Reading a nanobody interface on the molybdopterin synthase sulfur carrier subunit

The surface we are covering is a patch of beta strands and adjoining loops on the molybdopterin synthase sulfur carrier subunit from Agaricomycetes. It mixes nonpolar side chains with acidic ones, and the binder is a 124-residue nanobody.

Target sequence: MAALRTPSITVLYFAAASTATGLTTEEVELPRAQGGEGASLPLTQLAALLTSRHPNTSLGSVLEESQWAVDAEMVEDPTQVTLRGGEEVAVICPVSGG

Starting nanobody: QVKLEESGGGLVQAGGSLRLSCAASERPSSDFAMAWFRQAPGAEREFVAVIRWNGDRTYYADSVKGRFTISRDNAKVTVYLQMNNLKREDTAVYFCAVSLDIILLRRREFYDYWGQGTQVTVSS

Folding the sequences together gives this model.
Amino acid sequence: MAALRTPSITVLYFAAASTATGLTTEEVELPRAQGGEGASLPLTQLAALLTSRHPNTSLGSVLEESQWAVDAEMVEDPTQVTLRGGEEVAVICPVSGG
Amino acid sequence: QVKLEESGGGLVQAGGSLRLSCAASERPSSDFAMAWFRQAPGAEREFVAVIRWNGDRTYYADSVKGRFTISRDNAKVTVYLQMNNLKREDTAVYFCAVSLDIILLRRREFYDYWGQGTQVTVSS
């Protein structure tokens, strides 16, 4: 059952990101991988993808100042993370929160 | 404020099973998560499993994945840990915890309330 459609992730929005999108959560389908066989997304490309889904909002600016958590774990180096579907990705403000 | 009471610990043979329970004295007014951590003698308290109360999303430490299952009873505000195929290295004091910050759930620093712990001892 879990693999009957295009893989997706669940994005959680808090604070300014929730205000910018008007959402607390969003299911985001992953774009088709090069070669057409699977879907995946480097985490470094997620901000652009989310911003494109919410044009004319402050989300882009919010994401530039934010960090990611993937499956409830802070991501220290986004360049080493690739989303493949089923992950929960939270937008987190830096230490000062808010 | 929120008090947590663990139960179900004990002595069990390797390969056996045990079910832990943790009841919260009241339901937090905000979103929250309930988790199990464990601490073996001479070791730091380590993450075992967590369930986010709304949405039932769960996460597990790699060392227990496939053997342990976290679940909850919403009406009783109670979380359970079903532990199967127990190994000697699972011997520890198991702590129930609640986090009101539902984002970073794998680190003990992000948990607001803790139980007193229940001993699990796996004999070979």

Residues are numbered sequentially along each chain, not by an antibody scheme. On the target, T10, L12, E88, A90 and I92 lie in strands, while F14, G86 and the stretch from D71 to M74 lie in loops. The nanobody meets them with two of its binding loops, CDR2 and CDR3. Every substitution is in the nanobody, and each variant is built on the best design so far and compared with it. All structures and outcomes here are computed predictions, plausible but unconfirmed by measurement.

Engineered into the starting design, I103L loosens predicted binding. The isoleucine, in CDR3, rests against target F14 and I92, and with leucine no reliable bound arrangement emerges. The two side chains are equally large and similarly nonpolar, so the difference probably lies in shape.

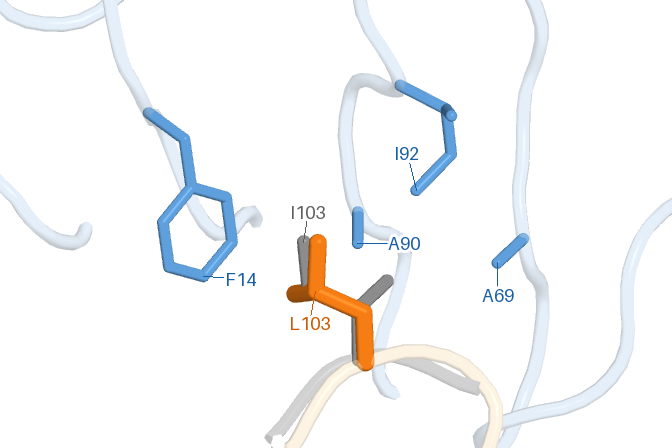
I103L, with the old side chain in gray, the new one in orange and target F14, A69, A90 and I92 in blue. These views use one predicted model apiece and draw its polar contacts as dashes; the discussion ignores those that don't recur across predictions.

As a variant of the starting design, R52Y is predicted to be a much weaker binder. This CDR2 arginine forms a salt bridge with target E88. Tyrosine has no positive charge to offer the carboxylate, which may be why the variant cannot be placed on the target with confidence.

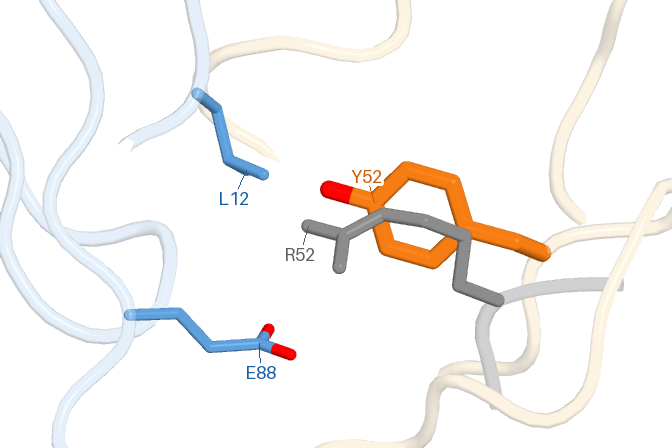
R52Y beside target L12 and E88.

Consider R106G, which is expected to worsen binding greatly. From CDR3, the arginine hydrogen-bonds to the backbone of target D71 and lies against A72 and E73. The variant's contacts are uncertain, but glycine has no side chain to do this work and may also make the loop floppier.

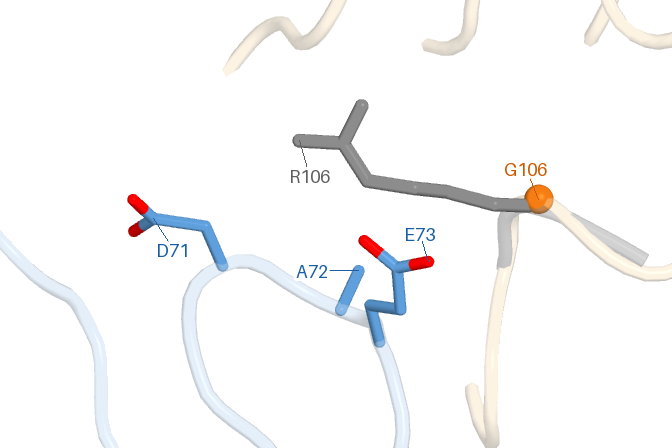
R106G, laid onto the earlier design's pose, with target D71, A72 and E73.

Together, Y59N, I103L and L104K make predicted binding far weaker. Originally, Y59 in CDR2 touches target D71 and A72 and hydrogen-bonds to E88. In CDR3, I103 meets target F14 and I92, and L104 meets target E73 and M74. The variant has no dependable structure on the target. Lost nonpolar contact is a plausible cause, but we cannot divide the blame among three substitutions.

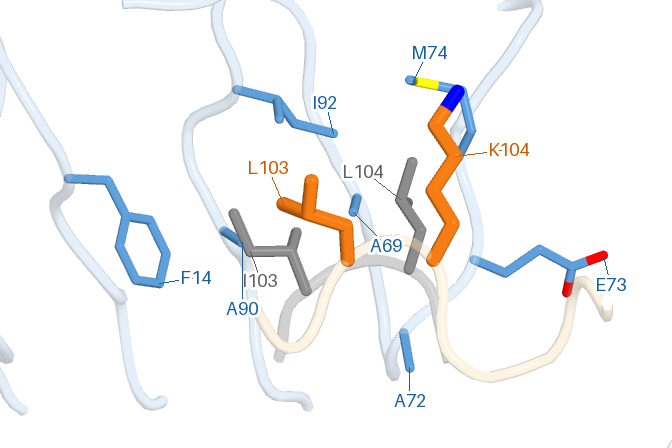
I103L and L104K, laid onto the earlier design's pose, near target F14, E73, M74 and I92.

The prediction for Y59V places it below the best design so far. Valine stays nonpolar, but it lacks both the ring that reaches target D71 and A72 and the hydroxyl that can bond to E88. Where the variant sits is unclear, and either loss could account for the decline.

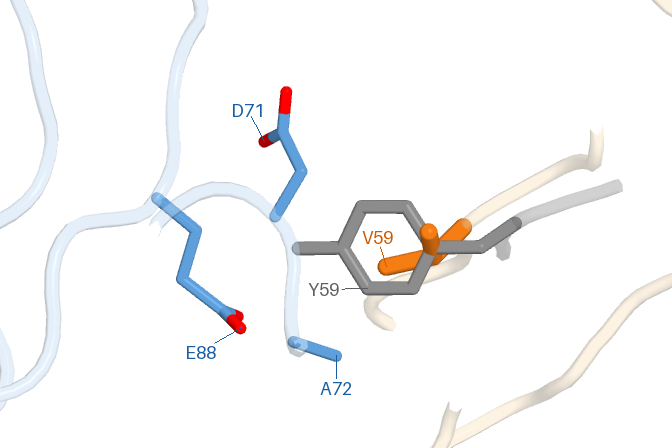
Y59V with target D71, A72 and E88.

Introduced into CDR3, L104P loosens modelled binding. Leucine lies along target E73 and M74, whereas the proline variant finds no well-defined position. Proline's ring folds back onto its own backbone, so it may fall short of that surface or bend the loop away.

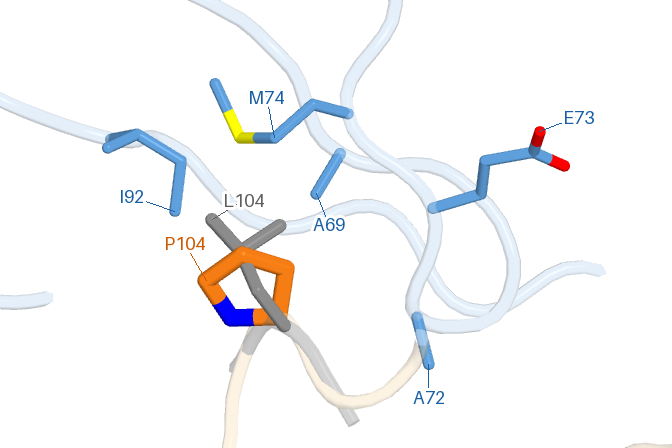
L104P near target E73, M74 and I92.

The variant combining R52K, R57E and L105R is expected to be a far weaker binder. In the starting design, CDR2 arginines 52 and 57 both form salt bridges with target E88, while L105 in CDR3 nestles against target A72 and shares a backbone hydrogen bond with it. The new contacts cannot be assigned. Placing a negative charge near target E88 looks costly, although the other two substitutions may contribute.

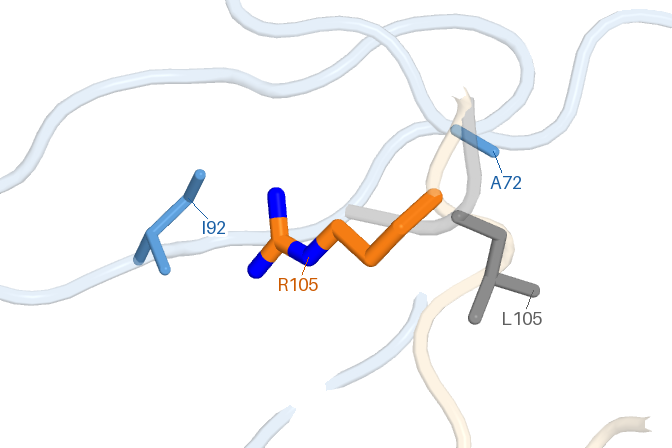
L105R, laid onto the earlier design's pose, with target A72 and I92.

Now take R57L, which sharply worsens predicted binding. The arginine lies against target E88, pairs with its charge and hydrogen-bonds to the backbone of target G86. Leucine can supply neither polar interaction, a likely reason that no convincing complex emerges.

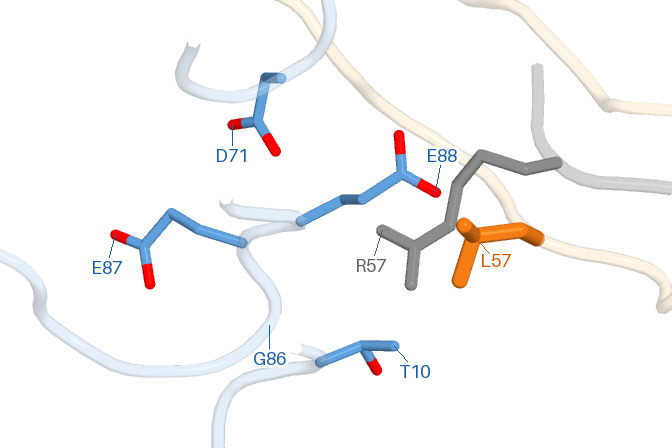
R57L beside target T10, G86 and E88.

I102T makes essentially no difference to predicted binding. This CDR3 isoleucine has no consistent contact with the target, and threonine only grazes target F14. Nanobody R57 gains a hydrogen bond to target T10, without evident benefit. Position 102 appears peripheral, and we keep the starting design.

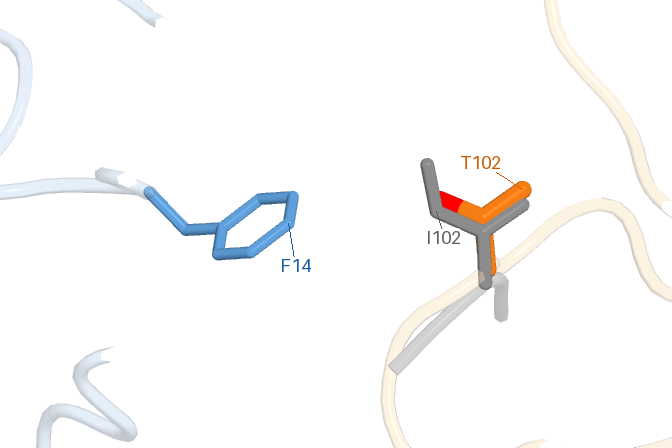
I102T beside target F14.

Evaluated against the target, R57I falls below the best design so far in computed binding. Like leucine, isoleucine cannot reproduce arginine's bonds to target E88 and G86, and the bound geometry is again uncertain. The penalty is smaller than with leucine, a difference the contacts do not explain.

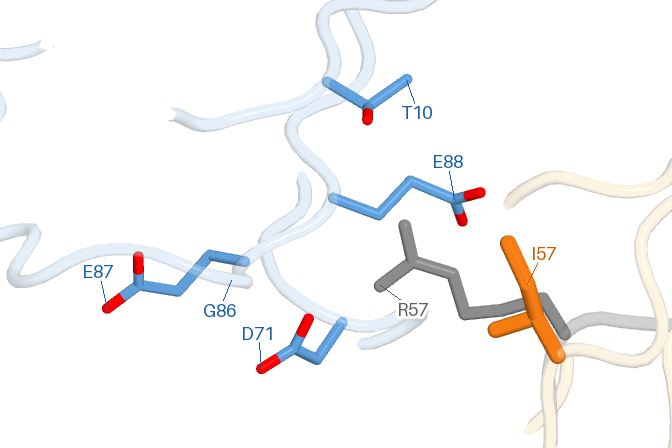
R57I beside target T10, G86 and E88.

Built into the starting design, L104N greatly loosens predicted binding. Asparagine is roughly leucine's shape, but it would bring a polar amide to the spot where leucine touches target E73 and M74. No trustworthy placement results, perhaps because burying an amide without hydrogen-bond partners is expensive.

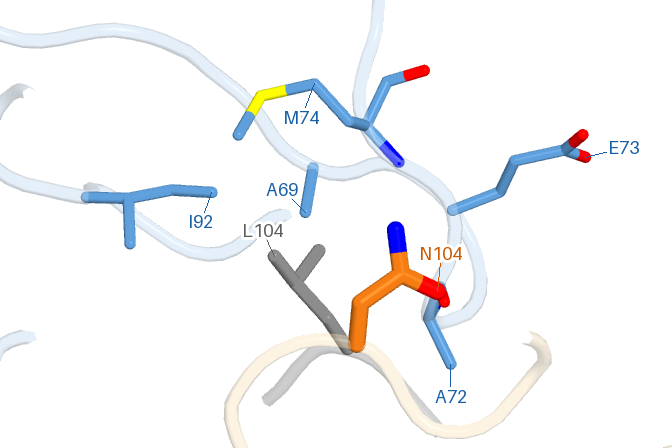
L104N, laid onto the earlier design's pose, near target E73, M74 and I92.

As a variant of the same design, L104F is a weaker predicted binder. Phenylalanine keeps the position hydrophobic, yet leucine's contacts with target E73 and M74 give way to no clear alternative. A broad, rigid ring may fit this spot less well than a branched aliphatic chain.

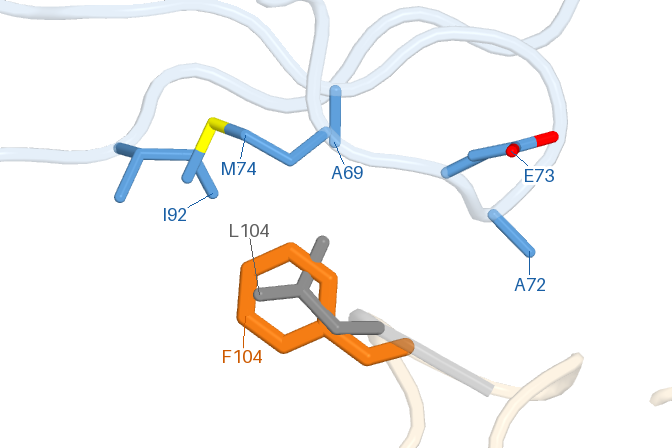
L104F near target E73, M74 and I92.

Consider G55R, L104I and R107S, which together are expected to improve binding. In CDR2, G55 has no steady partner, but the new arginine forms a salt bridge with target E88, and nanobody R52 now also presses against that glutamate. Isoleucine at 104 keeps the contact with target M74 and trades E73 for I92. Position 107 in CDR3 makes no lasting contact as either arginine or serine. The added salt bridge is an attractive explanation, but this variant isolates none of the substitutions. All three are carried forward in the new best design so far.

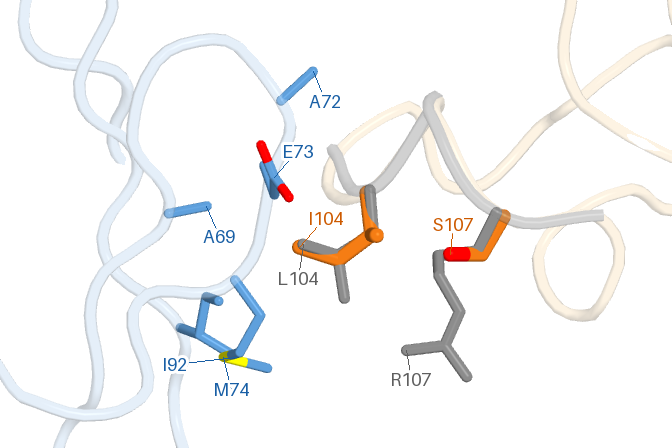
L104I and R107S, with target E73, M74 and I92.

On this new background, I104S makes modelled binding much weaker. Isoleucine spans target M74 and I92, while the serine variant has no settled position. Small, polar serine is probably a poor cover for those hydrophobic side chains, echoing the result with asparagine.

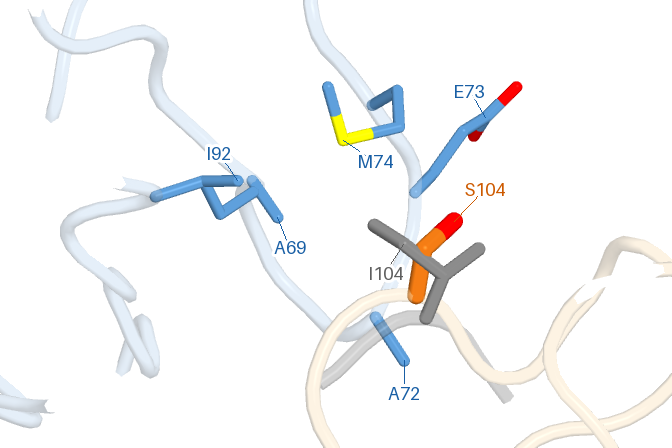
I104S near target E73, M74 and I92.

Assessed again, I102T comes out level with the best design so far in predicted binding. This time the isoleucine does rest on target F14, and threonine reduces that to a glancing touch. The contact seems to contribute little, a reminder that touching the target does not make a residue important. Isoleucine stays.

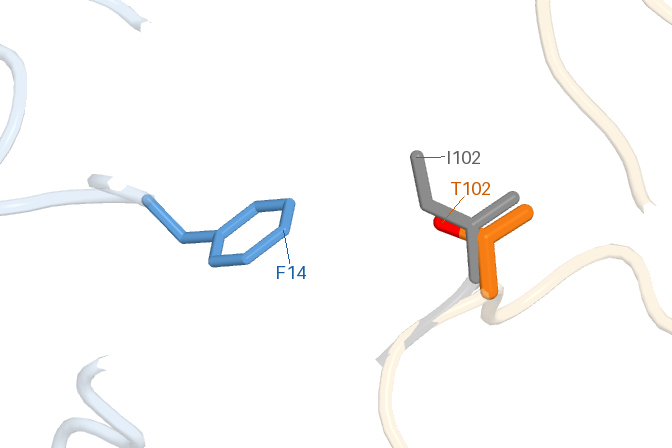
I102T with target F14.

Engineered into the best design so far, L105M loosens computed binding. Methionine keeps both of leucine's interactions with target A72, the packing and the bond between backbones. The changes appear elsewhere: nanobody R106 gains a backbone hydrogen bond with target A72, while nanobody R52 loses its packing and salt bridge with target E88. The longer side chain may shift the nanobody enough to disturb CDR2.

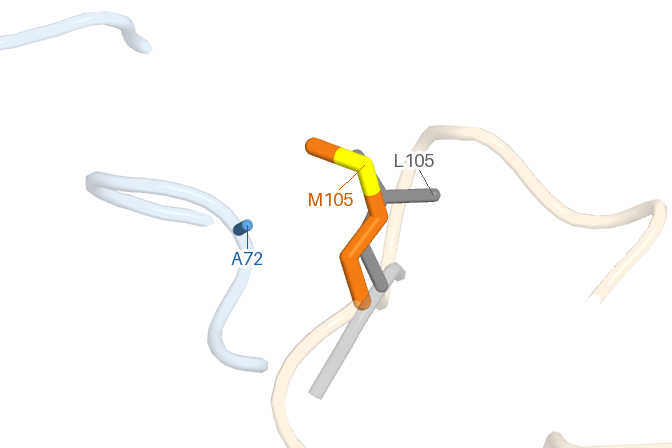
L105M beside target A72.

As a variant of the best design so far, I103P is predicted to be a stronger binder. Proline touches target F14 and I92, as isoleucine does. Nanobody Y59 gains packing against target E88, and nanobody I102 loses its contact with target F14. Proline restricts the backbone, so it may hold CDR3 in a suitable shape while still presenting a compact nonpolar surface. The substitution is carried forward.

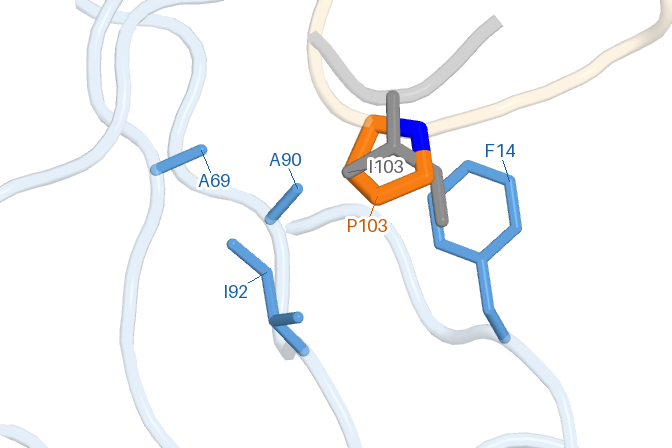
I103P among target F14, A69, A90 and I92.

Next take P103D, which is expected to worsen binding severely. Aspartate still lies against target F14 and I92, and nanobody I102 even regains its contact with F14, so lost contacts do not explain the result. More likely, a charged group pays heavily for shedding water beside nonpolar residues, and proline's backbone restraint is gone too.

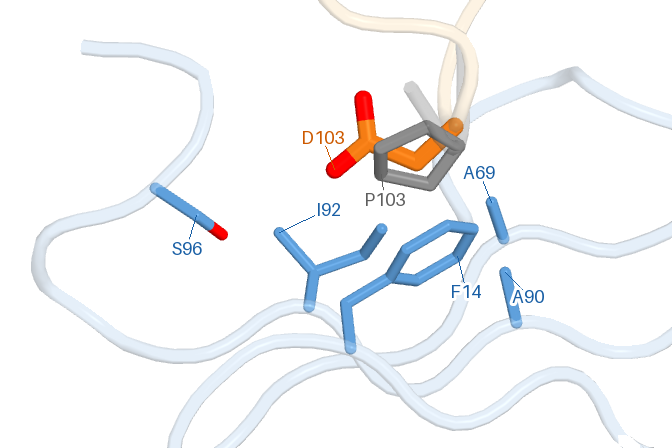
P103D with target F14, A90, I92 and S96.

I104L makes predicted binding stronger. Isoleucine contacts target M74 and I92, and leucine keeps both while adding E73. This restores the original residue, which now reaches target I92 as it does not in the starting design, so its fit appears to depend on its surroundings. It also hints that the earlier triple substitution owes its gain to something other than L104I, though the intervening I103P prevents a clean comparison. Leucine is kept.

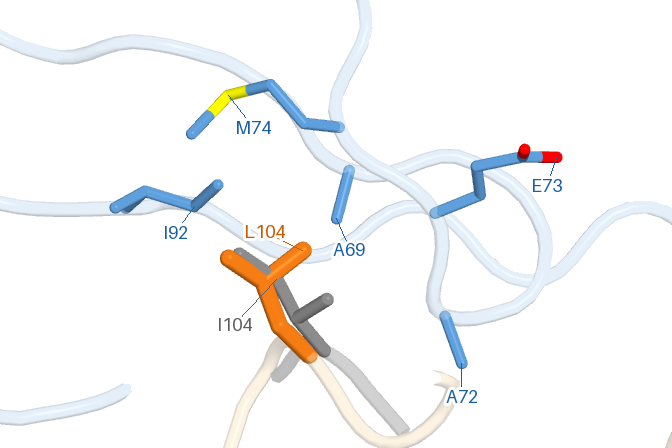
I104L near target E73, M74 and I92.

This last variant is the best design overall. It differs from the start by G55R, I103P and R107S, its predicted binding is far better, and its interface is modelled with confidence.

Final nanobody: QVKLEESGGGLVQAGGSLRLSCAASERPSSDFAMAWFRQAPGAEREFVAVIRWNRDRTYYADSVKGRFTISRDNAKVTVYLQMNNLKREDTAVYFCAVSLDIPLLRSREFYDYWGQGTQVTVSS

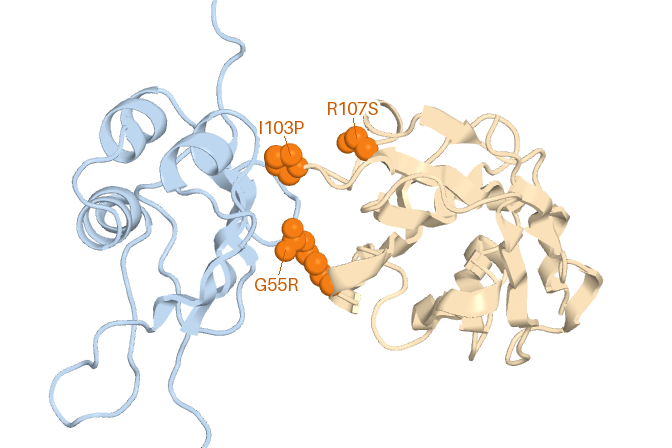
The final complex, with the target in pale blue, the nanobody in pale orange and the side chains that differ from the start as orange spheres.

What does this target want from a binder? Around target E88, the predictions favor long, positively charged side chains and hydrogen-bond donors from CDR2. In the final design, R52 supplies the salt bridge, and R57 lies against the glutamate while bonding to target T10 and the G86 backbone. Nanobody Y59 bonds to E88 and also covers target D71 and A72. Nanobody R55 ends up against target L12 without its earlier salt bridge, so its own contribution is uncertain.

From CDR3, the predictions favor closely fitting nonpolar side chains: proline at 103 against target F14, A90 and I92, leucine at 104 across target E73, M74 and I92, and leucine at 105, whose backbone pairs with target A72. Arginine at 106 holds the same target loop through the D71 backbone. Position 102 accepts isoleucine or threonine, and 107 makes no steady contact.

The predictions argue against trading the arginines at 52, 57 and 106 for uncharged residues, shrinking Y59, or placing a negative charge at 103 or a polar group at 104. Nor is being nonpolar enough. Leucine at 103, proline or phenylalanine at 104 and methionine at 105 all lower predicted binding, so shape has to be matched one position at a time.